# Nanobody mutations at a helical site on a LOG family protein

A phenylalanine sits among polar and charged neighbours in a helix near the C-terminus of the target, a LOG family protein from Staphylococcaceae. The sequence shown may represent one domain of that protein.

Target sequence: MELGQACIALPGGPGTLEEITEVISWTGVGKNDSPCIFYNINSYYHPMENMYDDMVKNGFLTITDREKTLFSNSLDSIEEFISNYEKPVVRSYK

Starting nanobody (VHH): QVQLQESGGGLVQAGGSLRLSCAASGNIELIYSLGWYRQAPGKEREFVAAITRRGYTDYADSVKGRFTISRDNAKNTVYLQMNSLKPEDTAVYYCASVFTGYWGQGTQVTVSS

This is the structural model for those sequences.
């Protein structure tokens, strides 16, 4: 998978969640290297953010894989996140 | 942009303690976790410890039981308490959010025998 692609979930229903959750899941097995973003307008995705953070707490998601997903309502922050992801990230920790 | 500023490095005798600080500023919503990495002369940079926004921690085996990472969310600052220091802990210590590519300038820790 080429760098520079991004998966962005706009506020939506179960189909939207299925789509982005699948992409995030592929990241965990090394089949997706794209950043994933929940566009968190009006805190719509706050429950999902809590769930993913709880996955890390409980050992179901690594810190490294969690870092590839951003929850933000700021288009500027989203752009910065994607742009930094597109720069060579030369280090893998754990 | 995010800025990371390390402090607290120095010279200490073996068996001593130091506390490193990493202050984060700028667009901190981009930072899910902050970690400490170290690089001794002639060696590759290695992971030391990390802490998440929610306070979940992880440590390299070589420092477990001696180092403690903690976070003050009100100050956007992460601390590394280093106890029982050994000469092999001598390195430049970097604070980083590695996936997003933000690194501090590094702070030198020298442990004399």
């Amino acid at each position: 998978m080429e760098l520079g692609q991004a998966c962005i979930a706009l506020p939506g229903g179960p189909g939207t969640l299925e789509e982005i959750t699948e992409v995030i899941s592929w990241t965990g097995v090394g089949k997706n290297d794209s950043p994933c973003i929940f566009y968190n307008i009006n805190s719509y995705y706050h429950p999902m953010e809590n769930m993913y953070d709880d996955m890390v707490k409980n050992g179901f998601l690594t810190i490294t894989d969690r870092e590839k997903t951003l929850f933000s309502n700021s288009l500027d922050s989203i752009e910065e996140f994607i742009s930094n992801y597109e720069k060579p990230v030369v280090r893998s920790y754990k | 942009q995010v800025q990371l500023q390390e402090s607290g490095g120095g010279l200490v005798q073996a068996g001593g303690s130091l506390r490193l600080s990493c202050a984060a500023s700028g667009n901190i919503e981009l930072i899910y976790s902050l970690g400490w990495y170290r690089q001794a002369p002639g060696k590759e940079r290695e992971f030391v410890a990390a802490i998440t926004r929610r306070g979940y921690t992880d440590y390299a085996d070589s420092v477990k039981g001696r180092f403690t990472i903690s976070r003050d969310n009100a100050k956007n600052t992460v601390y590394l308490q280093m106890n029982s220091l050994k000469p092999e802990d001598t390195a430049v210590y970097y604070c980083a959010s590695v996936f997003t590519g933000y690194w501090g300038q590094g702070t030198q820790v020298t442990v004399s025998s």

Nothing here has been measured: the structures are predictions, and every binding outcome is inferred from them. Each step applies script-chosen mutations to the parent, meaning the best binder so far. Numbering is sequential along each chain and follows no antibody scheme. The starting nanobody has no reliably predicted position on the target.

## Step 1. Glu29→Val, Ser33→Asn, Asp58→Phe

Glu29→Val and Ser33→Asn in CDR1, with Asp58→Phe in CDR2, give a predicted loss. Two acidic side chains become hydrophobic, but neither parent nor variant docks reliably, so contacts cannot explain the result. The starting design remains the parent.

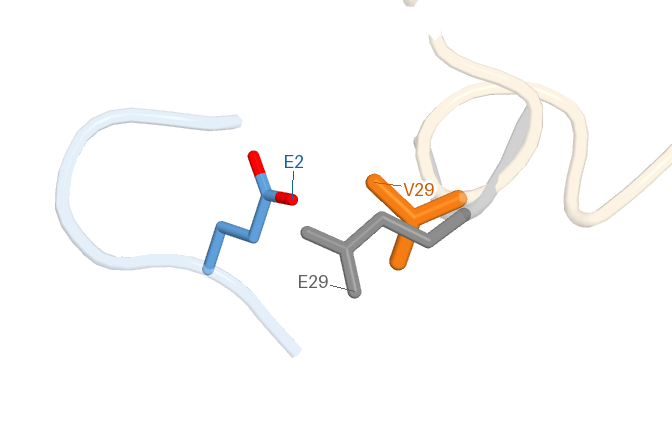
Glu29→Val near target Glu2, with the parent overlaid on the variant's placement, the old side chain in gray, the new in orange and target residues in blue. Throughout, dashed lines are the polar contacts of just the one model drawn; the discussion ignores those that don't recur across predictions.

## Step 2. Tyr32→Ile, Ser33→Asn, Tyr56→Phe

Combining Tyr32→Ile and Ser33→Asn in CDR1 with Tyr56→Phe in CDR2 also brings a predicted loss. Each mutation removes a hydroxyl group, but the binder's placement stays uncertain and no particular interaction can be blamed. None is kept.

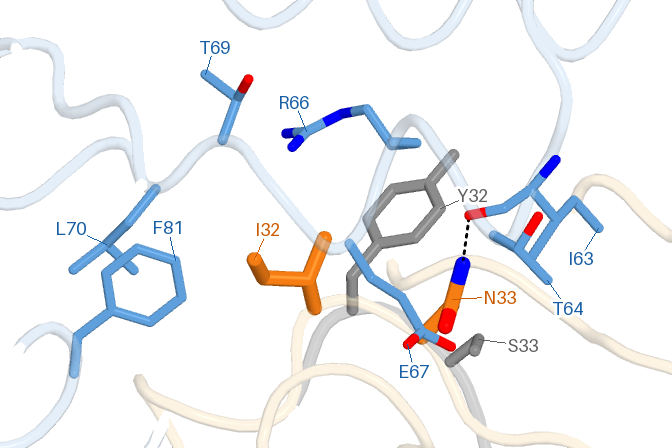
Tyr32→Ile and Ser33→Asn, with target residues including Ile63, Arg66, Glu67 and Leu70.

## Step 3. Tyr56→Leu, Val98→Pro

Tyr56→Leu in CDR2 and Val98→Pro in CDR3 leave the prediction about level. Proline restricts the backbone, yet no dependable binding mode emerges, and the parent is retained.

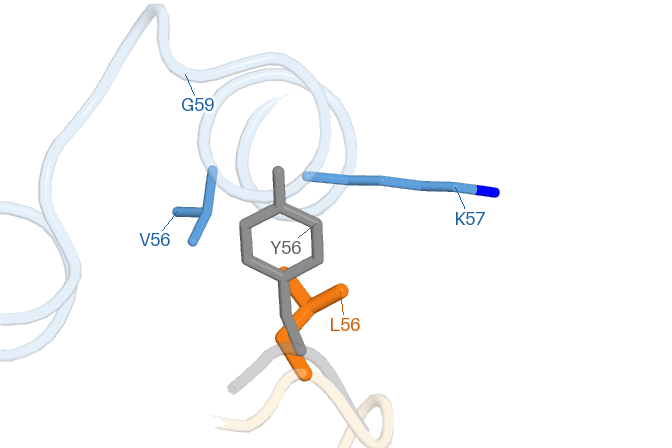
Tyr56→Leu, with target Val56, Lys57 and Gly59.

## Step 4. Thr52→Asp, Tyr56→Ser, Phe99→Gln

Thr52→Asp and Tyr56→Ser in CDR2, together with Phe99→Gln in CDR3, produce no appreciable predicted change. Unlike its parent, this variant has interpretable contacts. Binder Asp52 rests on target Ile63, binder Ser56 grazes target Val56, Lys57 and Ile63, and binder Gln99 lies against target Glu67 and Lys68. Acquiring contacts is not in itself an improvement, and the mutations are dropped.

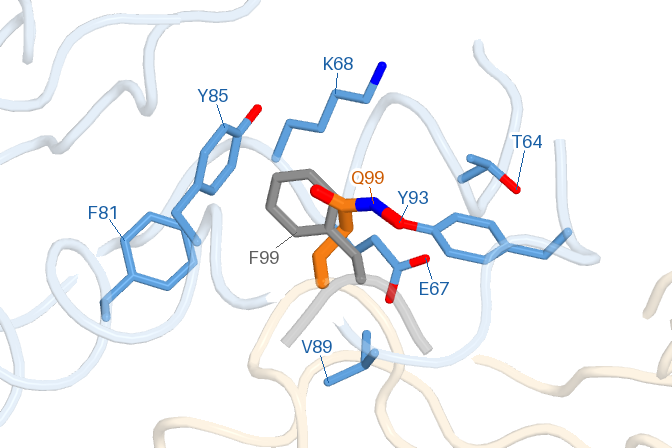
Phe99→Gln, with target residues including Glu67, Lys68, Phe81 and Tyr85.

## Step 5. Leu30→Ile

On its own, Leu30→Ile in CDR1 is predicted to be roughly neutral. It preserves size and hydrophobicity while moving the side-chain branch closer to the backbone. Neither version is placed with confidence, and the starting design stays.

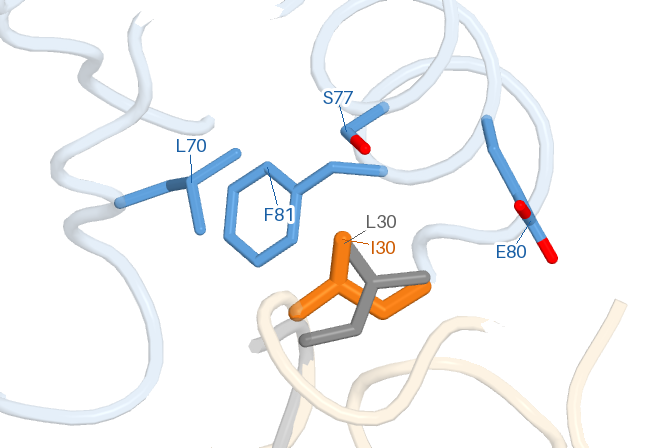
Leu30→Ile, with target Leu70, Ser77, Glu80 and Phe81.

## Step 6. Thr100→Leu

Thr100→Leu in CDR3 yields a predicted gain. The previously unsettled binder now adopts a defined position, with its Leu100 against target Phe81 and Asn84. Leucine reaches further than threonine and has no hydroxyl to desolvate, so it probably covers the aromatic ring more favorably. As the only mutation, it accounts for the gain, and this variant becomes the parent.

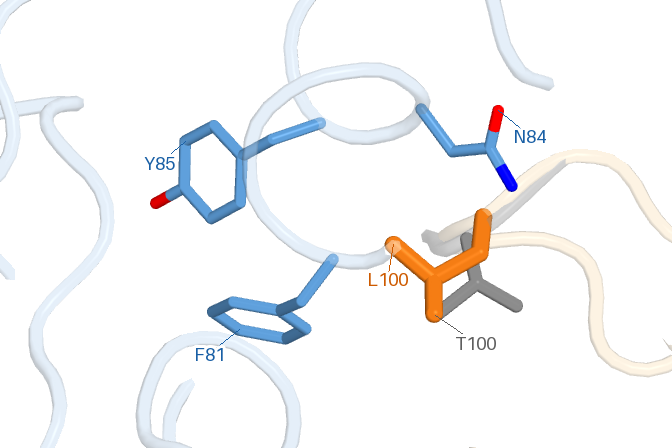
Thr100→Leu, with target Phe81, Asn84 and Tyr85.

## Step 7. Glu29→Leu, Arg54→Trp, Phe99→Ile

Glu29→Leu, Arg54→Trp and Phe99→Ile, one in each CDR, result in a predicted loss. In the parent, binder Glu29 hydrogen-bonds to target Ser72 and Ser77. Binder Arg54 forms a hydrogen bond with target Asn50 and a salt bridge with target Asp53, while binder Phe99 nestles against target Glu67, Lys68, Phe81 and Tyr85.

The variant no longer docks reliably and is discarded. Leucine and tryptophan cannot reproduce that set of polar interactions, which is a plausible cause, although the change at binder position 99 may also contribute.

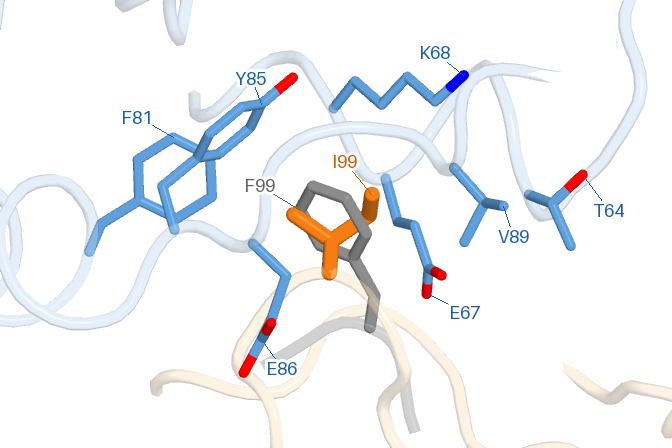
Phe99→Ile, with target residues including Glu67, Lys68, Phe81, Tyr85 and Glu86.

## Step 8. Glu29→Tyr, Leu100→Thr

Pairing Glu29→Tyr with the reversion Leu100→Thr causes a large predicted loss. The binder gives up both the carboxylate that accepts hydrogen bonds from target Ser72 and Ser77 and the leucine that covers target Phe81 and Asn84, and its placement becomes uncertain. Step 6 suggests that the reversion explains part of the loss, but the tyrosine is not tested alone. The parent stands.

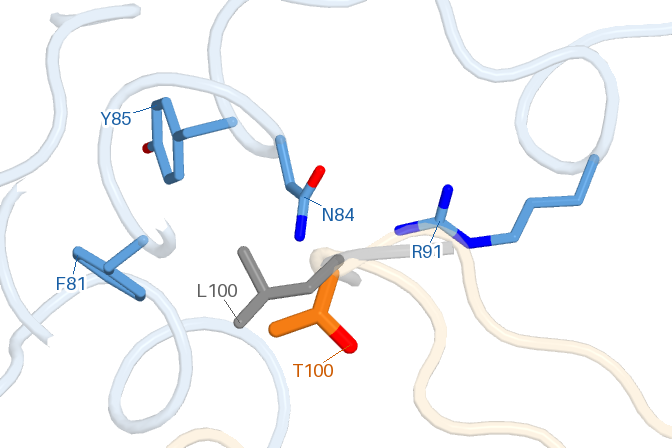
Leu100→Thr, with target Phe81, Asn84, Tyr85 and Arg91.

## Step 9. Ser33→Asp, Phe99→Glu, Leu100→Asp

With Ser33→Asp in CDR1 and Phe99→Glu and Leu100→Asp in CDR3, the predicted loss is again large. The parent's Ser33 hydrogen-bonds to target Glu67, and its Phe99 and Leu100 both touch target Phe81. The new carboxylates would probably be repelled by target Glu67 or be costly to bury against the ring. No credible binding mode remains, and the set is rejected.

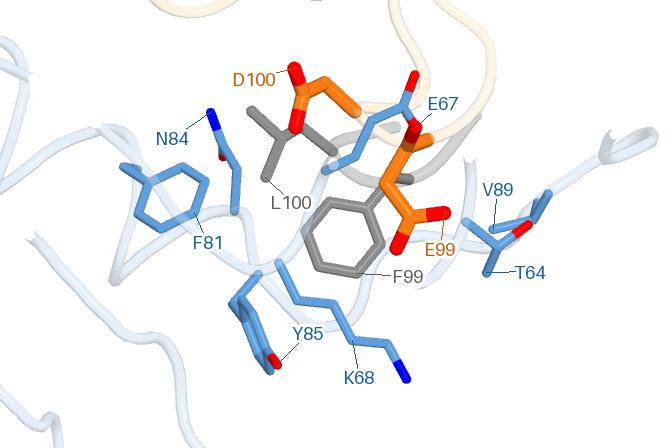
Phe99→Glu and Leu100→Asp, with target residues including Glu67, Lys68, Phe81, Asn84 and Tyr85.

## Step 10. Leu30→Ile, Phe99→Leu

Leu30→Ile in CDR1 and Phe99→Leu in CDR3 deliver a predicted gain. Binder Leu99 keeps the phenylalanine's contacts with target Glu67, Lys68, Phe81 and Tyr85, and also reaches target Glu86, forming a hydrogen bond between the two backbones. The smaller side chain may let the main chains approach more closely.

Binder Ile30 stays against target Ser77, Glu80 and Phe81 but lacks the leucine's contact with target Leu70 in this model. Elsewhere, binder Asn27 settles against target Glu80, while binder Tyr32 and Tyr56 lose their packing with target Ile63. Step 5 hints that Phe99→Leu matters more, but that comparison involves an unplaced parent and cannot settle the credit. Both mutations are carried forward.

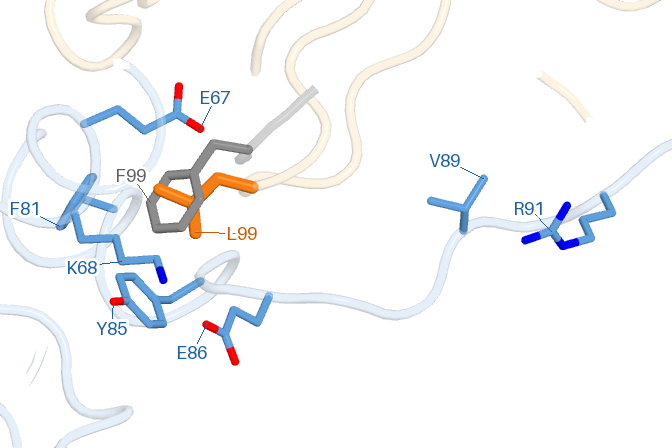
Phe99→Leu, with target residues including Glu67, Lys68, Phe81, Tyr85 and Glu86.

## Step 11. Ile30→Val, Tyr32→Ser

Shortening two CDR1 side chains through Ile30→Val and Tyr32→Ser leads to a predicted loss. Binder Val30 still meets target Ser77 and Glu80 but falls short of target Phe81. Binder Ser32 only brushes target Arg66 and Glu67, where the tyrosine packs, and lacks its hydrogen bond to target Asp53.

Binder Ser33 gains packing with target Glu67, while binder Asn27 loses its packing with target Glu80. The smaller residues probably leave the interface underfilled, and neither is kept.

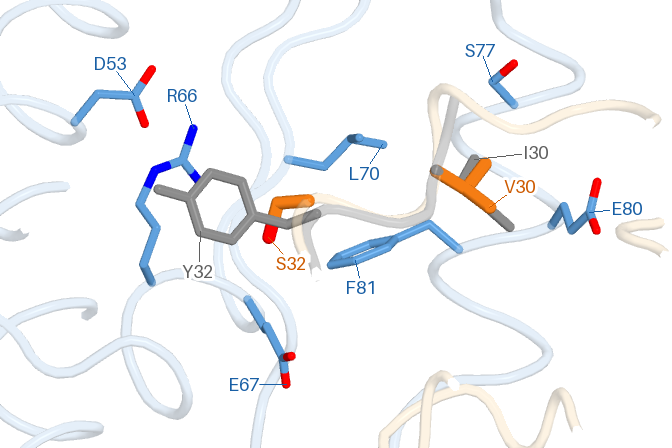
Ile30→Val and Tyr32→Ser, with target residues including Asp53, Arg66, Glu67, Ser77, Glu80 and Phe81.

## Step 12. Ser33→Ala, Thr52→Ser, Tyr56→Asp

Ser33→Ala in CDR1, with Thr52→Ser and Tyr56→Asp in CDR2, gives a predicted gain. Binder Ala33 loses the serine's hydrogen bond to target Glu67 and only skims that residue and target Ile63. Binder Ser52 preserves the threonine's contact with target Ile63. Binder Asp56 retains the tyrosine's contact with target Val56 but not with target Lys57. The hydrogen bond from binder Tyr32 to target Asp53 also disappears.

These contact changes do not explain the gain, and no single mutation can be credited. All three pass into the new parent.

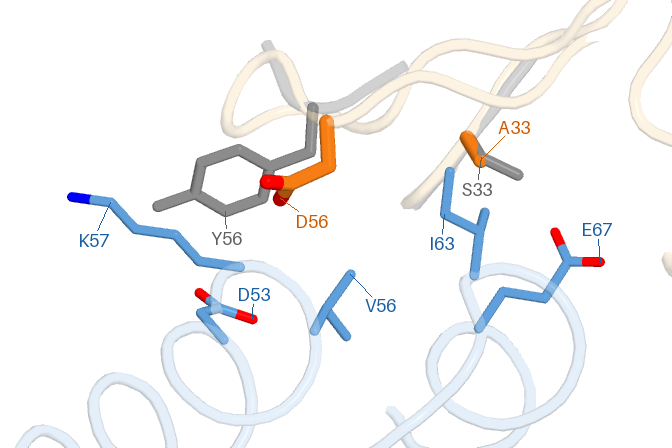
Tyr56→Asp and Ser33→Ala, with target Asp53, Val56, Lys57, Ile63 and Glu67.

## Step 13. Ser52→Val

The single CDR2 mutation Ser52→Val produces a predicted loss. Both side chains touch target Ile63, but their surroundings differ. Binder Arg54 loses its salt bridge with target Asp53, binder Tyr32 regains its hydrogen bond to that aspartate, and binder Asp56 shifts from target Val56 to target Lys57.

Although valine looks a natural partner for isoleucine, its extra bulk may displace the loop at the expense of the salt bridge. Serine is retained.

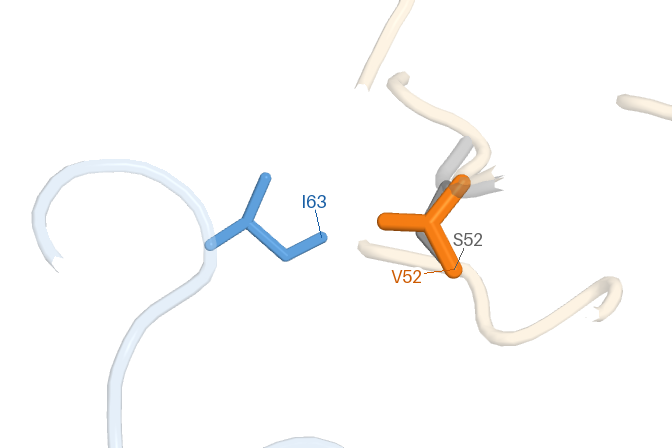
Ser52→Val, with target Ile63.

## Step 14. Ile30→Glu, Asp58→Ile

Ile30→Glu in CDR1 and Asp58→Ile in CDR2 incur a large predicted loss. In the current parent, binder Ile30 lies against target Leu70, Ser77, Glu80 and Phe81, whereas binder Asp58 makes only glancing contact with target Ile63 and Lys94.

The variant cannot be placed reliably and is dropped. A charge forced into a partly hydrophobic patch beside target Glu80 is the likelier cause, though the two mutations are not separated.

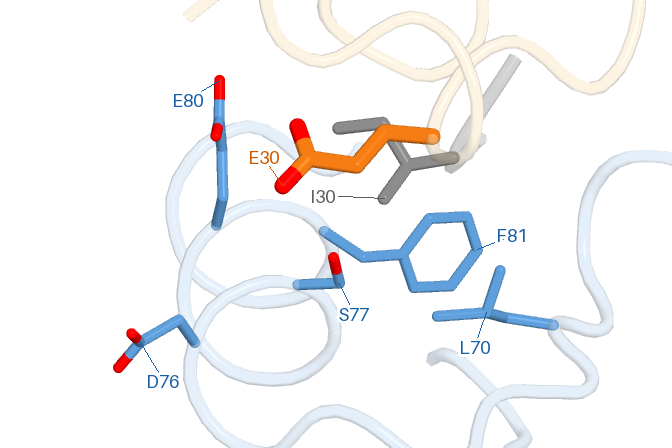
Ile30→Glu, with the variant overlaid on the parent's placement near target Leu70, Asp76, Ser77, Glu80 and Phe81.

## Step 15. Tyr32→His, Arg53→Gly

Tyr32→His in CDR1 and Arg53→Gly in CDR2 likewise bring a large predicted loss. Binder His32 maintains the tyrosine's contacts with target Arg66 and Glu67 but misses target Ile63. Binder Gly53 has no persistent contact in place of the arginine's salt bridge to target Glu49, while binder Asp56 picks up target Lys57.

The missing charge pair, the smaller ring and a more flexible loop could each contribute. The parent is unchanged.

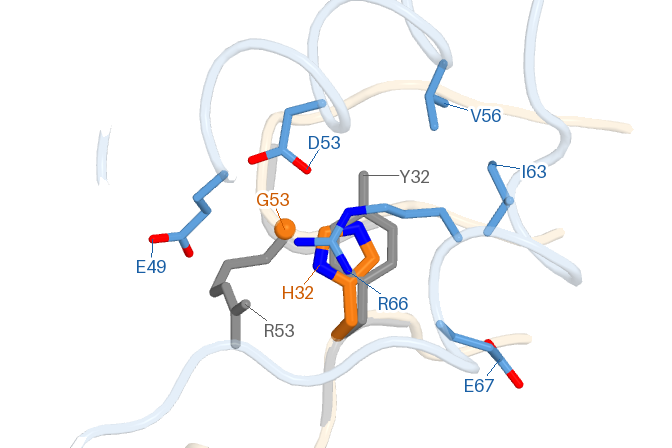
Tyr32→His and Arg53→Gly, with target residues including Glu49, Ile63, Arg66 and Glu67.

## Step 16. Gly55→Ser

Gly55→Ser in CDR2 makes essentially no predicted difference. Neither residue engages the target consistently, which may be why a small side chain is tolerated here. The parent keeps its glycine.

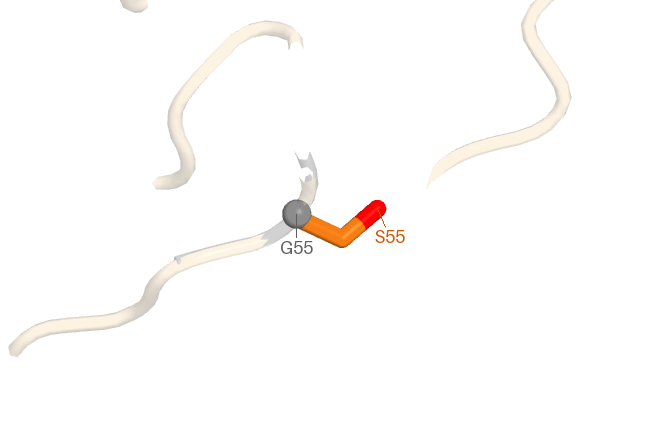
Gly55→Ser, with no target residue near enough to be drawn.

## The resulting design

The best design is the variant from step 12, which carries Leu30→Ile, Ser33→Ala, Thr52→Ser, Tyr56→Asp, Phe99→Leu and Thr100→Leu. It represents a large predicted gain over the starting nanobody, and its interface is modelled with moderate confidence.

Final sequence: QVQLQESGGGLVQAGGSLRLSCAASGNIEIIYALGWYRQAPGKEREFVAAISRRGDTDYADSVKGRFTISRDNAKNTVYLQMNSLKPEDTAVYYCASVLLGYWGQGTQVTVSS

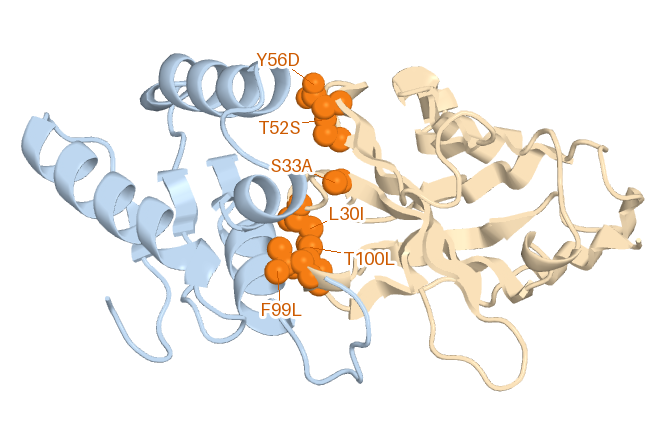
The whole final complex, with the target in pale blue, the binder in pale orange and side chains that differ from the start as orange spheres.

## What this target wants from a binder

The predictions favor aliphatic side chains around target Phe81, supplied by binder Ile30, Leu99 and Leu100. Leucine at binder position 100 has the clearest support, since its gain is seen in isolation. Binder Leu99 also pairs its backbone with that of target Glu86.

Polar contacts border this cluster. Binder Glu29 hydrogen-bonds to target Ser72 and Ser77. Binder Asn27, Tyr102 and the backbone of Gln1 all hydrogen-bond to target Glu80, although no step tests them, nor the packing of binder framework Tyr37 against target Tyr93.

Elsewhere, the favored design meets an acidic helix with positive charge: binder Arg53 pairs with target Glu49, and binder Arg54 with target Asp53 and Asp54. It keeps a large aromatic residue, binder Tyr32, across target Ile63, Arg66 and Glu67. Serine is preferred to valine at binder position 52, while binder Ala33 and Asp56 are supported only as part of a group.

The predictions argue against acidic residues at binder positions 30, 99 and 100, smaller side chains at 30 and 32, and removal of the charges at 29, 53 and 54. These cautions come from combined mutations, so each is less certain for any one position.